# Shaping a minibinder against the ZHER2 affibody

The target is the ZHER2 affibody, an engineered protein derived from Staphylococcus aureus.

Target sequence: MGSSHHHHHHLQVDNKFNKEMRNAYWEIALLPNLNNQQKRAFIRSLYDDPSQSANLLAEAKKLNDAQAPK

Starting binder sequence: NLSPGELEEEARRRKAFSRRMVEKALSLLPPDSEDARNLRKALKEAEKMSAKEGAEFLDILVDMIPVMLAGNPEALKEYAEEKAKEEAALNA

The two are predicted to dock like this:
Amino acid sequence: MGSSHHHHHHLQVDNKFNKEMRNAYWEIALLPNLNNQQKRAFIRSLYDDPSQSANLLAEAKKLNDAQAPK
Amino acid sequence: NLSPGELEEEARRRKAFSRRMVEKALSLLPPDSEDARNLRKALKEAEKMSAKEGAEFLDILVDMIPVMLAGNPEALKEYAEEKAKEEAALNA
Repeated sequence: MGSSHHHHHHLQVDNKFNKEMRNAYWEIALLPNLNNQQKRAFIRSLYDDPSQSANLLAEAKKLNDAQAPK
Repeated sequence: NLSPGELEEEARRRKAFSRRMVEKALSLLPPDSEDARNLRKALKEAEKMSAKEGAEFLDILVDMIPVMLAGNPEALKEYAEEKAKEEAALNA
């Protein structure tokens, strides 16, 4: 009944998710006009639902532009 | 009530902890990877910040290090062990 099942588990992140999520993460983290609480909230949302990465990045950029000094 | 000097010293300790975690992650990432380049850029940006702001900024990056290492289980294990060691030292 029992079987020894040895798998080398590579964390396979689909190409779109891994690349797009990481890009959004870095762009959000480095936005100059968000405070750290705002950055953390966007990044948390990105982690919770990476399929929303493009929308979250766009929202973060919009807030960043709205908070830009004159 | 902590004095302004005590708050600054605590912030410096926390910033140093997060810097060491970022440096550990850098040792585990391919040096020419986009994540490694961005971590080095972030370290430079944190140097321009107050101790408090820099500590908070770097902590954001520390939270994402496991994601950066996700394809390398041995690196994740080594990172977690180092983080536990550094947390114990921080709280000592």

Every structure and binding outcome here is a computer prediction, with nothing measured in the laboratory.

## Binder helices 2 and 3 around the target's Tyr25, Trp26 and Leu30

Would you expect D35R, in the binder's helix 2, to push affinity up or down? Down, according to the prediction. In the starting design, Asp35 forms a salt bridge with the target's Arg22 and a hydrogen bond to its Trp26. Arginine reverses the charge and probably repels Arg22, although the variant cannot be placed reliably enough to read its contacts. The starting design remains the running best.

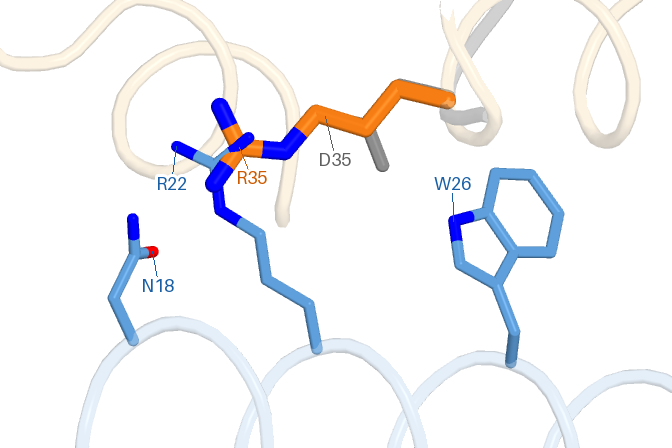
D35R laid onto the earlier pose, with the old side chain in gray, the new one in orange, and target residues Asn18, Arg22 and Trp26 in blue. Only one of the repeated predictions is pictured each time, with dashes for its possible hydrogen bonds; the text counts only contacts that most of the models share.

Is the E45M variant going to bind the target worse? No, it is predicted to bind far better, and it becomes the running best. Glu45, on binder helix 2, has no consistent partner, whereas methionine rests against the target's Leu30. A flexible, nonpolar side chain plausibly covers that leucine better than a charged one. On helix 3, the binder's Phe57 gains contact with target Lys39, while the backbone of binder Glu56 loses its hydrogen bond to target Arg40.

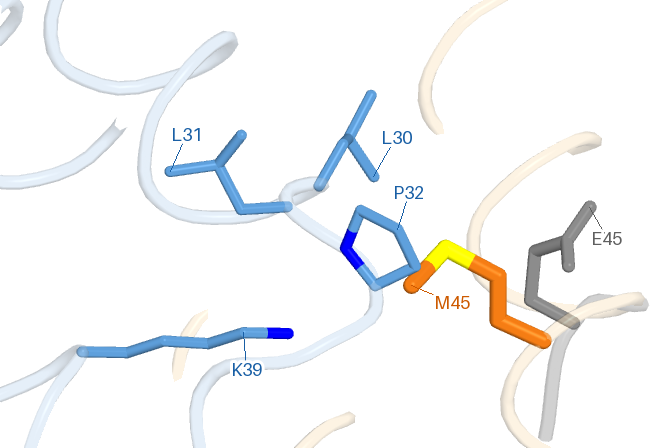
E45M beside the target's Leu30, Leu31, Pro32 and Lys39.

Does M64V, on binder helix 3, weaken binding? Yes, in the model it does, so Met64 stays. Both methionine and valine lie against the target's Tyr25, so no lost partner explains the drop. The short, branched valine may simply cover the aromatic ring less well.

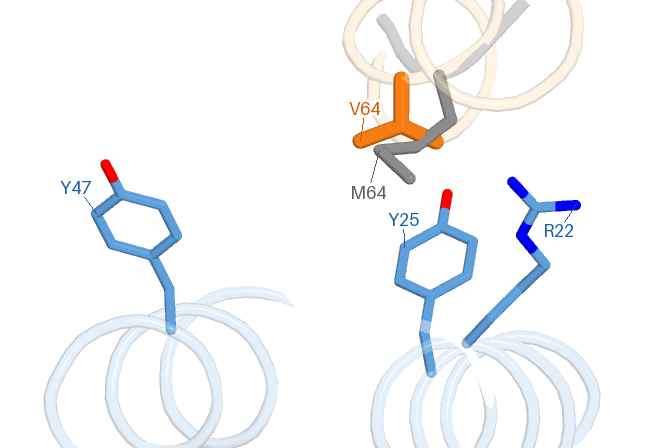
M64V with the target's Arg22, Tyr25 and Tyr47.

Which way does N38E move the binder's affinity? Sharply down, the prediction says. Asn38, on binder helix 2, nestles against the target's Trp26 and Leu30. The glutamate variant has no trustworthy bound arrangement, so its contacts are unknown. A reasonable inference is that a longer, charged side chain is hard to accommodate beside these hydrophobic residues, where it would have to give up some of its surrounding water.

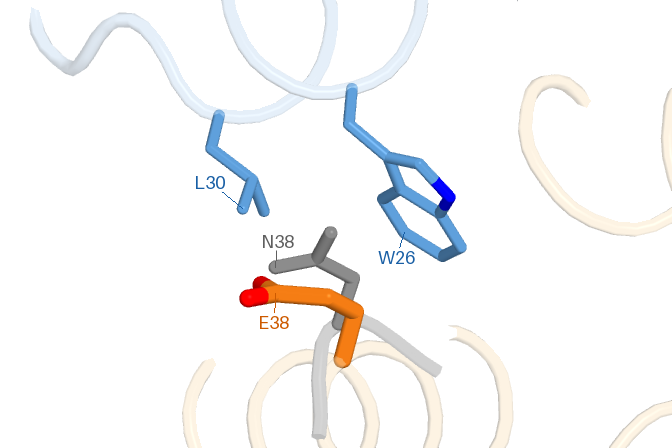
N38E next to the target's Trp26 and Leu30.

Will A42V, a turn further along the same helix, make the binder worse? Yes, predicted binding is far worse. Ala42 only grazes the target's Leu30, and valine brushes both Leu30 and Trp26 without settling against either. Elsewhere, binder Glu56 regains its backbone hydrogen bond to target Arg40, and binder Met64 meets target Arg22. These gains do not explain the loss. Valine may crowd the site, and it generally suits a helix less well than alanine.

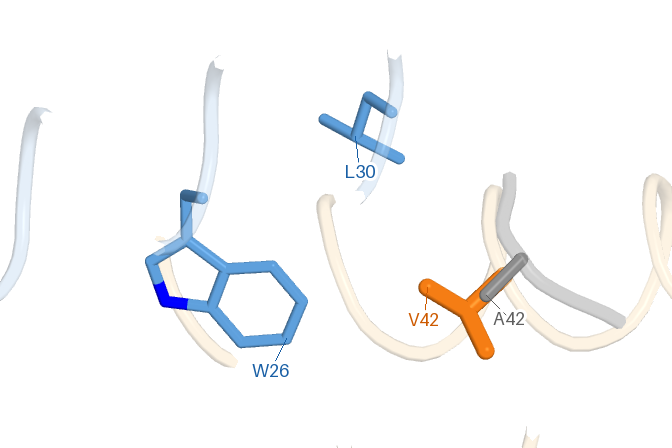
A42V facing the target's Trp26 and Leu30.

Does M45R loosen the binder's hold? Yes, computed binding is weaker, and Met45 is kept. Like methionine, arginine lies against the target's Leu30, and it adds a hydrogen bond to that residue's backbone. Contact with target Lys39 passes from binder Phe57 to Ile60. Since both glutamate and arginine do worse than methionine here, the site appears to prefer an uncharged, greasy side chain, even over one that offers a hydrogen bond.

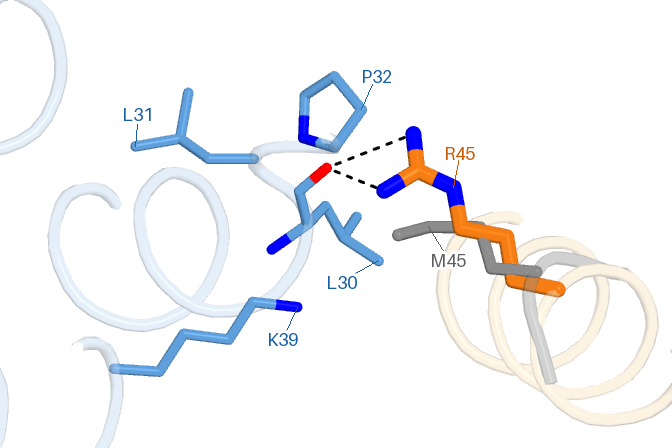
M45R near the target's Leu30, Leu31, Pro32 and Lys39.

## The target's Lys39, Arg40 and Trp26, and binder helices 2 to 4

What is your guess for F57A on binder helix 3: does affinity rise or fall? It is predicted to fall a long way. In the running best, Phe57 leans on the target's Lys39, whose long hydrocarbon stem offers a surface for a ring. With alanine, the model finds no dependable placement for the binder. The ring may fill space at the interface, support the binder's own helices, or both.

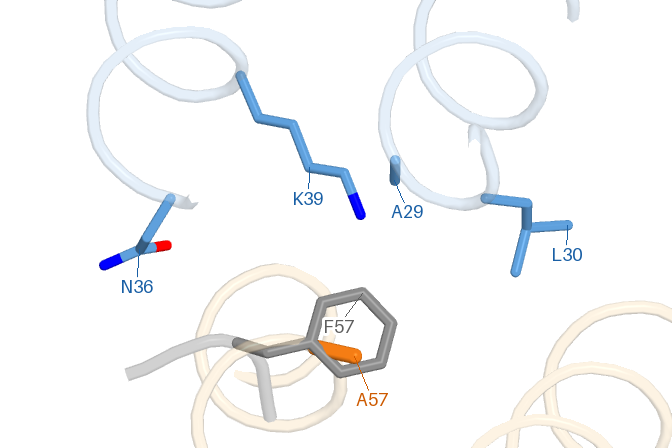
F57A with the target's Ala29, Leu30, Asn36 and Lys39.

Is K83M going to leave the binder worse off? No, the two designs are expected to bind about equally, and the change is not carried forward. Position 83 lies on binder helix 4, where neither lysine nor methionine keeps in touch with the target. The target's Lys39 again trades binder Phe57 for Ile60, which suggests that this particular swap matters little by itself.

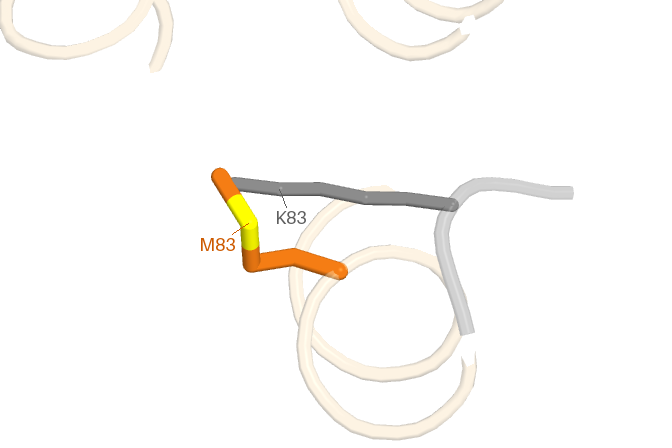
K83M, with no target residue close enough to draw.

Does I60W, on binder helix 3, weaken binding? Yes, the prediction is that it does. Ile60 sits against the target's Arg40, and its backbone hydrogen-bonds to target Tyr25. Tryptophan touches Arg40 and reaches target Ile43, while binder Leu61 gains contact with Tyr25. However, the salt bridge from binder Asp59 to Arg40 disappears, as do the contacts of binder Glu56 and Phe57 with target Asn36 and Lys39, respectively. The large ring seems to make room at its neighbors' expense.

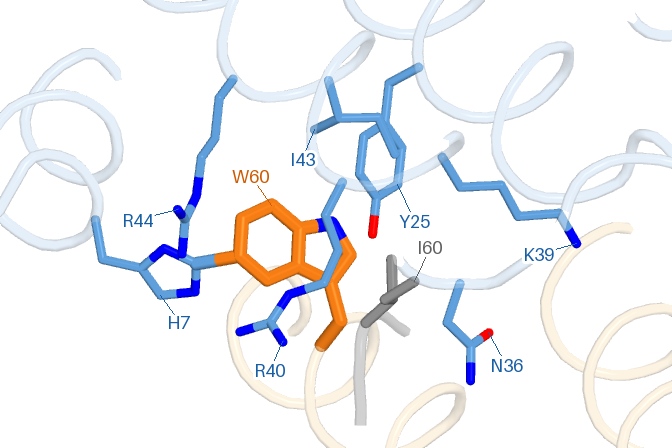
I60W among the target's Tyr25, Asn36, Lys39, Arg40 and Ile43.

Do you think L39A, on binder helix 2, sends affinity up or down? Up, in the model, making this variant the running best. The binder's Leu39 presses against the target's Trp26, while alanine only skims it. Binder Met64 gains contact with target Arg22, and binder Ile60 takes over from Phe57 at target Lys39. The contacts give no clear reason for the gain, but a smaller side chain may let the surfaces around Trp26 settle together more comfortably.

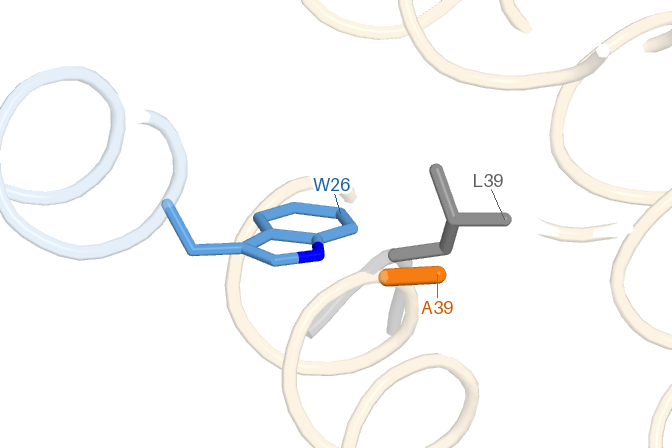
L39A beside the target's Trp26.

With E45M + L39A in place, will K77E bind the target worse? No, predicted binding is about the same, and Lys77 stays. Neither lysine nor glutamate at this helix 4 position makes a lasting contact with the target, which probably explains why even a charge reversal has so little effect.

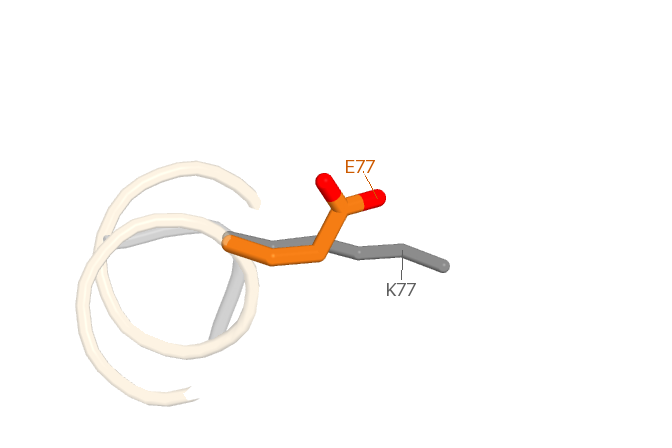
K77E, with no target residue near enough to be shown.

## Binder helix 3 along the target's Tyr25 and Arg40

Does D63T weaken the interaction? Yes, modelled binding drops. The binder's Asp63 forms a salt bridge with the target's Arg40, and threonine replaces it with a hydrogen bond to target Tyr25. It is tempting to blame the missing charge pair, but threonine also brings a branch close to the helix backbone and a new partner. This variant alone cannot separate those effects.

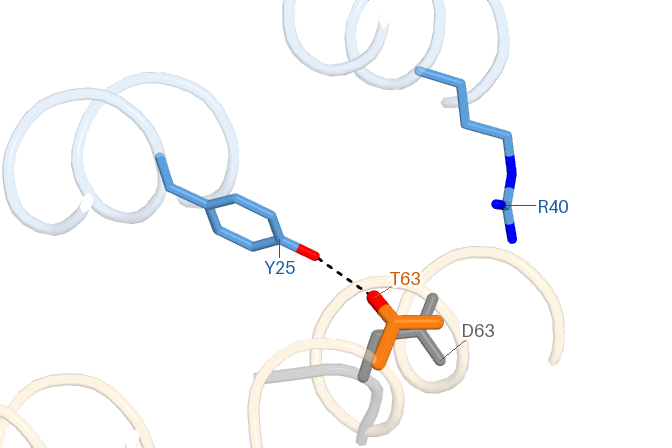
D63T with the target's Tyr25 and Arg40.

Where would you put the affinity of I60V, higher or lower? Much lower, by the prediction. In the running best, Ile60 touches the target's Tyr25, Lys39 and Arg40, and its backbone hydrogen-bonds to Tyr25. Valine keeps only the Arg40 contact, the binder shifts on the target, and binder Met64 parts from target Arg22. Valine is just one carbon smaller, so the fit here appears to be exacting.

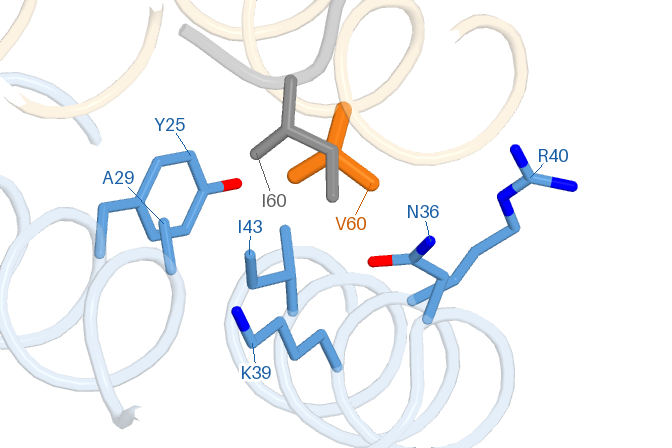
I60V among the target's Tyr25, Ala29, Asn36, Lys39, Arg40 and Ile43.

Is I60W going to bind worse now that the running best carries L39A? Yes, and this time the predicted loss is large. Tryptophan keeps the backbone hydrogen bond to target Tyr25 and the contact with Arg40, but exchanges isoleucine's packing against the target's Tyr25 and Lys39 for Ile43. The binder moves, and both its Asp59 and Asp63 lose their salt bridges to Arg40. With smaller and larger replacements each displacing the binder, isoleucine seems to set the spacing between the two proteins.

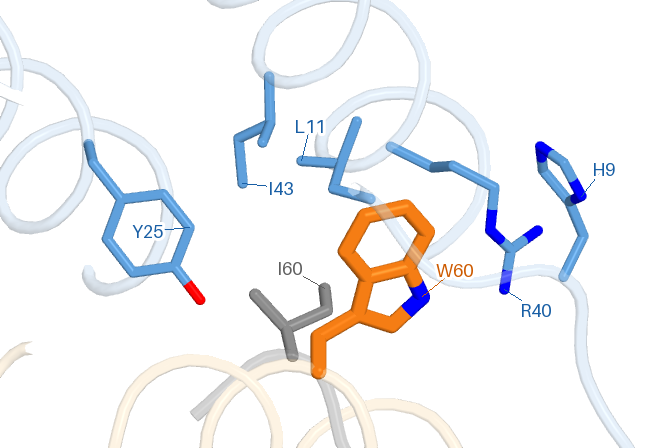
I60W, with the old binder laid onto the new pose, near the target's Tyr25, Arg40 and Ile43.

Does M64Y weaken binding? No, it is predicted to strengthen it, and the change joins the running best. Met64 contacts the target's Phe17, Arg22 and Tyr25. Tyrosine keeps Tyr25 and trades the others for the target's Trp26 and Tyr47, while target Lys39 returns from binder Ile60 to Phe57. A broad, rigid ring plausibly matches this cluster of aromatic side chains better than a slender methionine does.

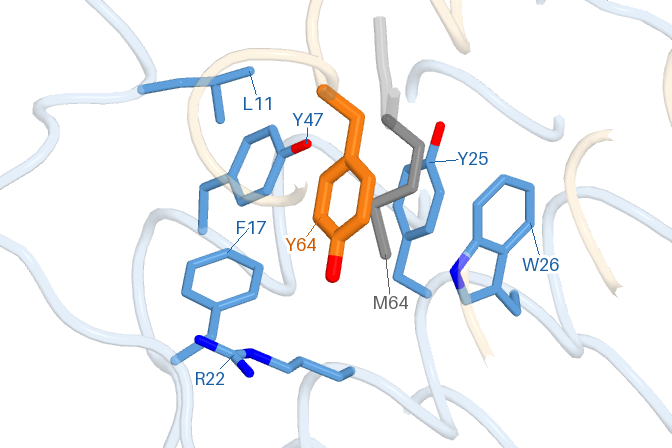
M64Y with the target's Phe17, Arg22, Tyr25, Trp26 and Tyr47.

Starting from that design, does Y64V take affinity up or down? Steeply down, in the computed comparison. Valine still touches the target's Tyr25 but gives up tyrosine's contacts with Trp26 and Tyr47. Binder Phe57 also leaves target Lys39, and binder Ile60 leaves target Asn36. Valine has now lost to both methionine and tyrosine, supporting the idea that this position needs reach and surface area.

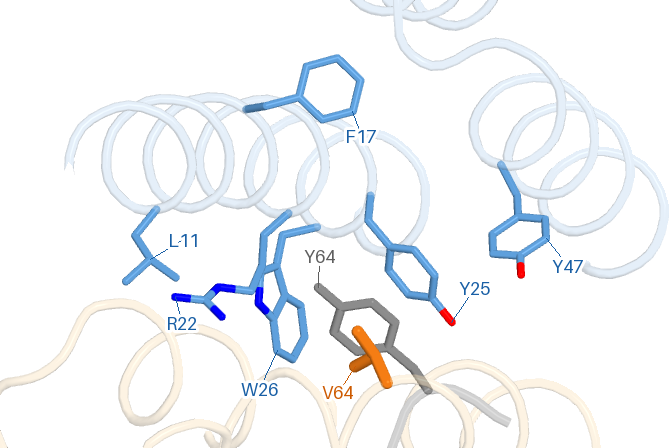
Y64V facing the target's Tyr25, Trp26 and Tyr47.

Will the D63A variant hold the target less well? No, it is expected to bind about equally, and the running best keeps Asp63. Alanine gives up the salt bridge to the target's Arg40 and finds no regular partner in its place. That bridge therefore looks dispensable, perhaps because binder Asp59 also pairs with Arg40. The earlier loss with D63T may reflect something threonine introduces, though that variant has Met64 and this one has Tyr64, so the comparison is imperfect.

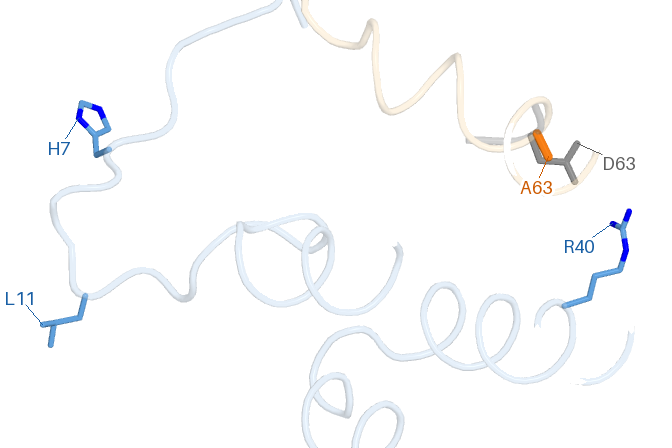
D63A near the target's His7, Leu11 and Arg40.

## The rings of the target's Trp26 and Tyr25

Does D35L, back on binder helix 2, weaken binding? Yes, the model says so. In the running best, Asp35 hydrogen-bonds to the target's Trp26, whereas leucine simply lies against the ring. Binder Val67 gains contact with target Arg22, but binder Tyr64 loses target Tyr47. Tryptophan is largely hydrophobic, yet its ring NH can donate a hydrogen bond. Neither a leucine nor an arginine side chain can accept that bond, which may be why both trail aspartate.

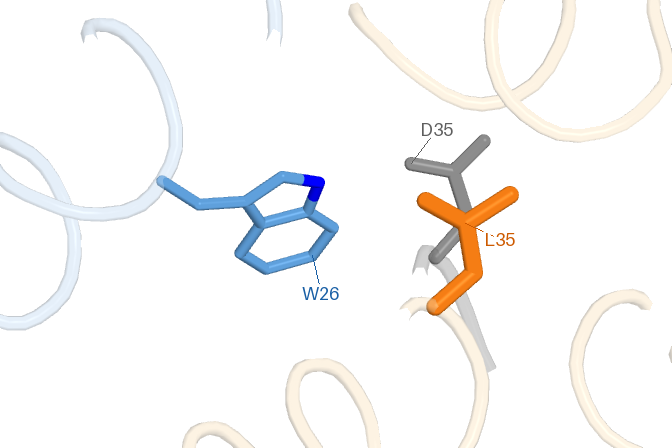
D35L beside the target's Trp26.

Would you say Y64T raises or lowers affinity? It lowers predicted affinity, so the binder keeps Tyr64. Threonine touches the target's Tyr25 and hydrogen-bonds to it, but lacks the contacts with target Trp26 and Tyr47. Binder Ile60 also loses touch with target Asn36. The hydrogen bond may explain why the loss is milder than with the similarly sized valine, but it does not appear to replace a ring that spans the cluster.

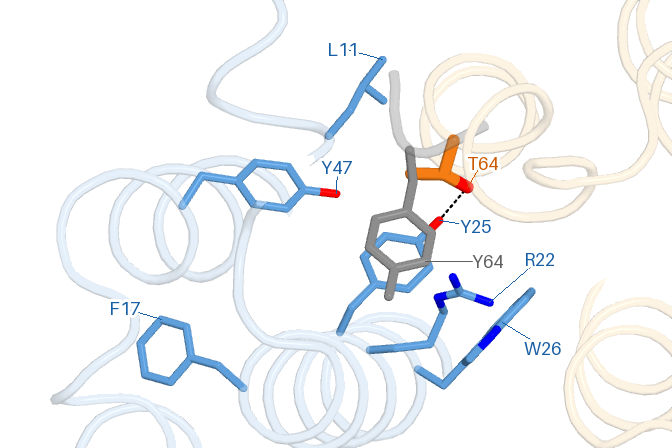
Y64T with the target's Tyr25, Trp26 and Tyr47.

## The interface as a whole

The best design overall carries L39A + E45M + M64Y and is predicted to bind far better than the starting design, with a confidently modelled interface.

Final binder sequence: NLSPGELEEEARRRKAFSRRMVEKALSLLPPDSEDARNARKALKMAEKMSAKEGAEFLDILVDYIPVMLAGNPEALKEYAEEKAKEEAALNA

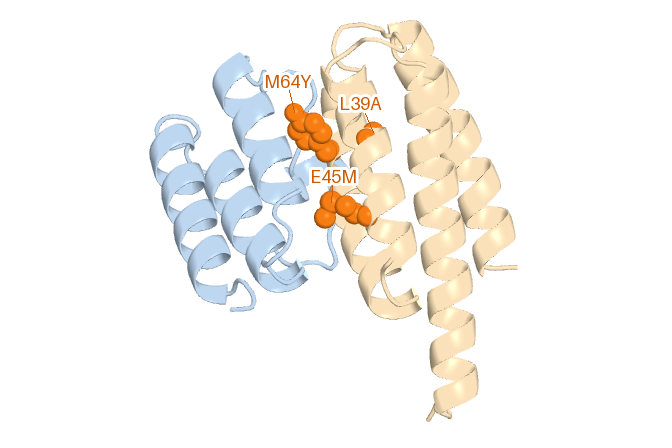
The final complex, with the target in pale blue, the binder in pale orange, and the side chains changed by L39A + E45M + M64Y as orange spheres.

The predictions favor a binder that covers the target's Trp26 and Leu30 with helix 2. That means a hydrogen bond acceptor such as aspartate at binder position 35, a compact, neutral asparagine at 38, small alanines at 39 and 42, and a nonpolar methionine at 45.

On binder helix 3, they favor phenylalanine at 57 beside target Lys39, isoleucine at 60 between target Tyr25 and Arg40, and a large aromatic side chain at 64 that reaches the target's Tyr25, Trp26 and Tyr47. The binder's Asp63 can give way to alanine with little predicted effect. Other binder residues take part without having been varied: Lys41 meets target Leu30, Glu53 and Glu56 meet target Asn36, Asp59 pairs with target Arg40, Leu61 and Met68 lie against target Trp26, and Val67 touches target Phe17.

The predictions argue against arginine or leucine at binder position 35, glutamate at 38, valine at 42, either charge at 45, and threonine at 63. They also disfavor shrinking 57 or 64 and moving 60 to a smaller or much larger side chain, while the changes tried on helix 4 make little difference. Against this target, a side chain whose size and shape suit its site tends to do more for predicted binding than an added hydrogen bond.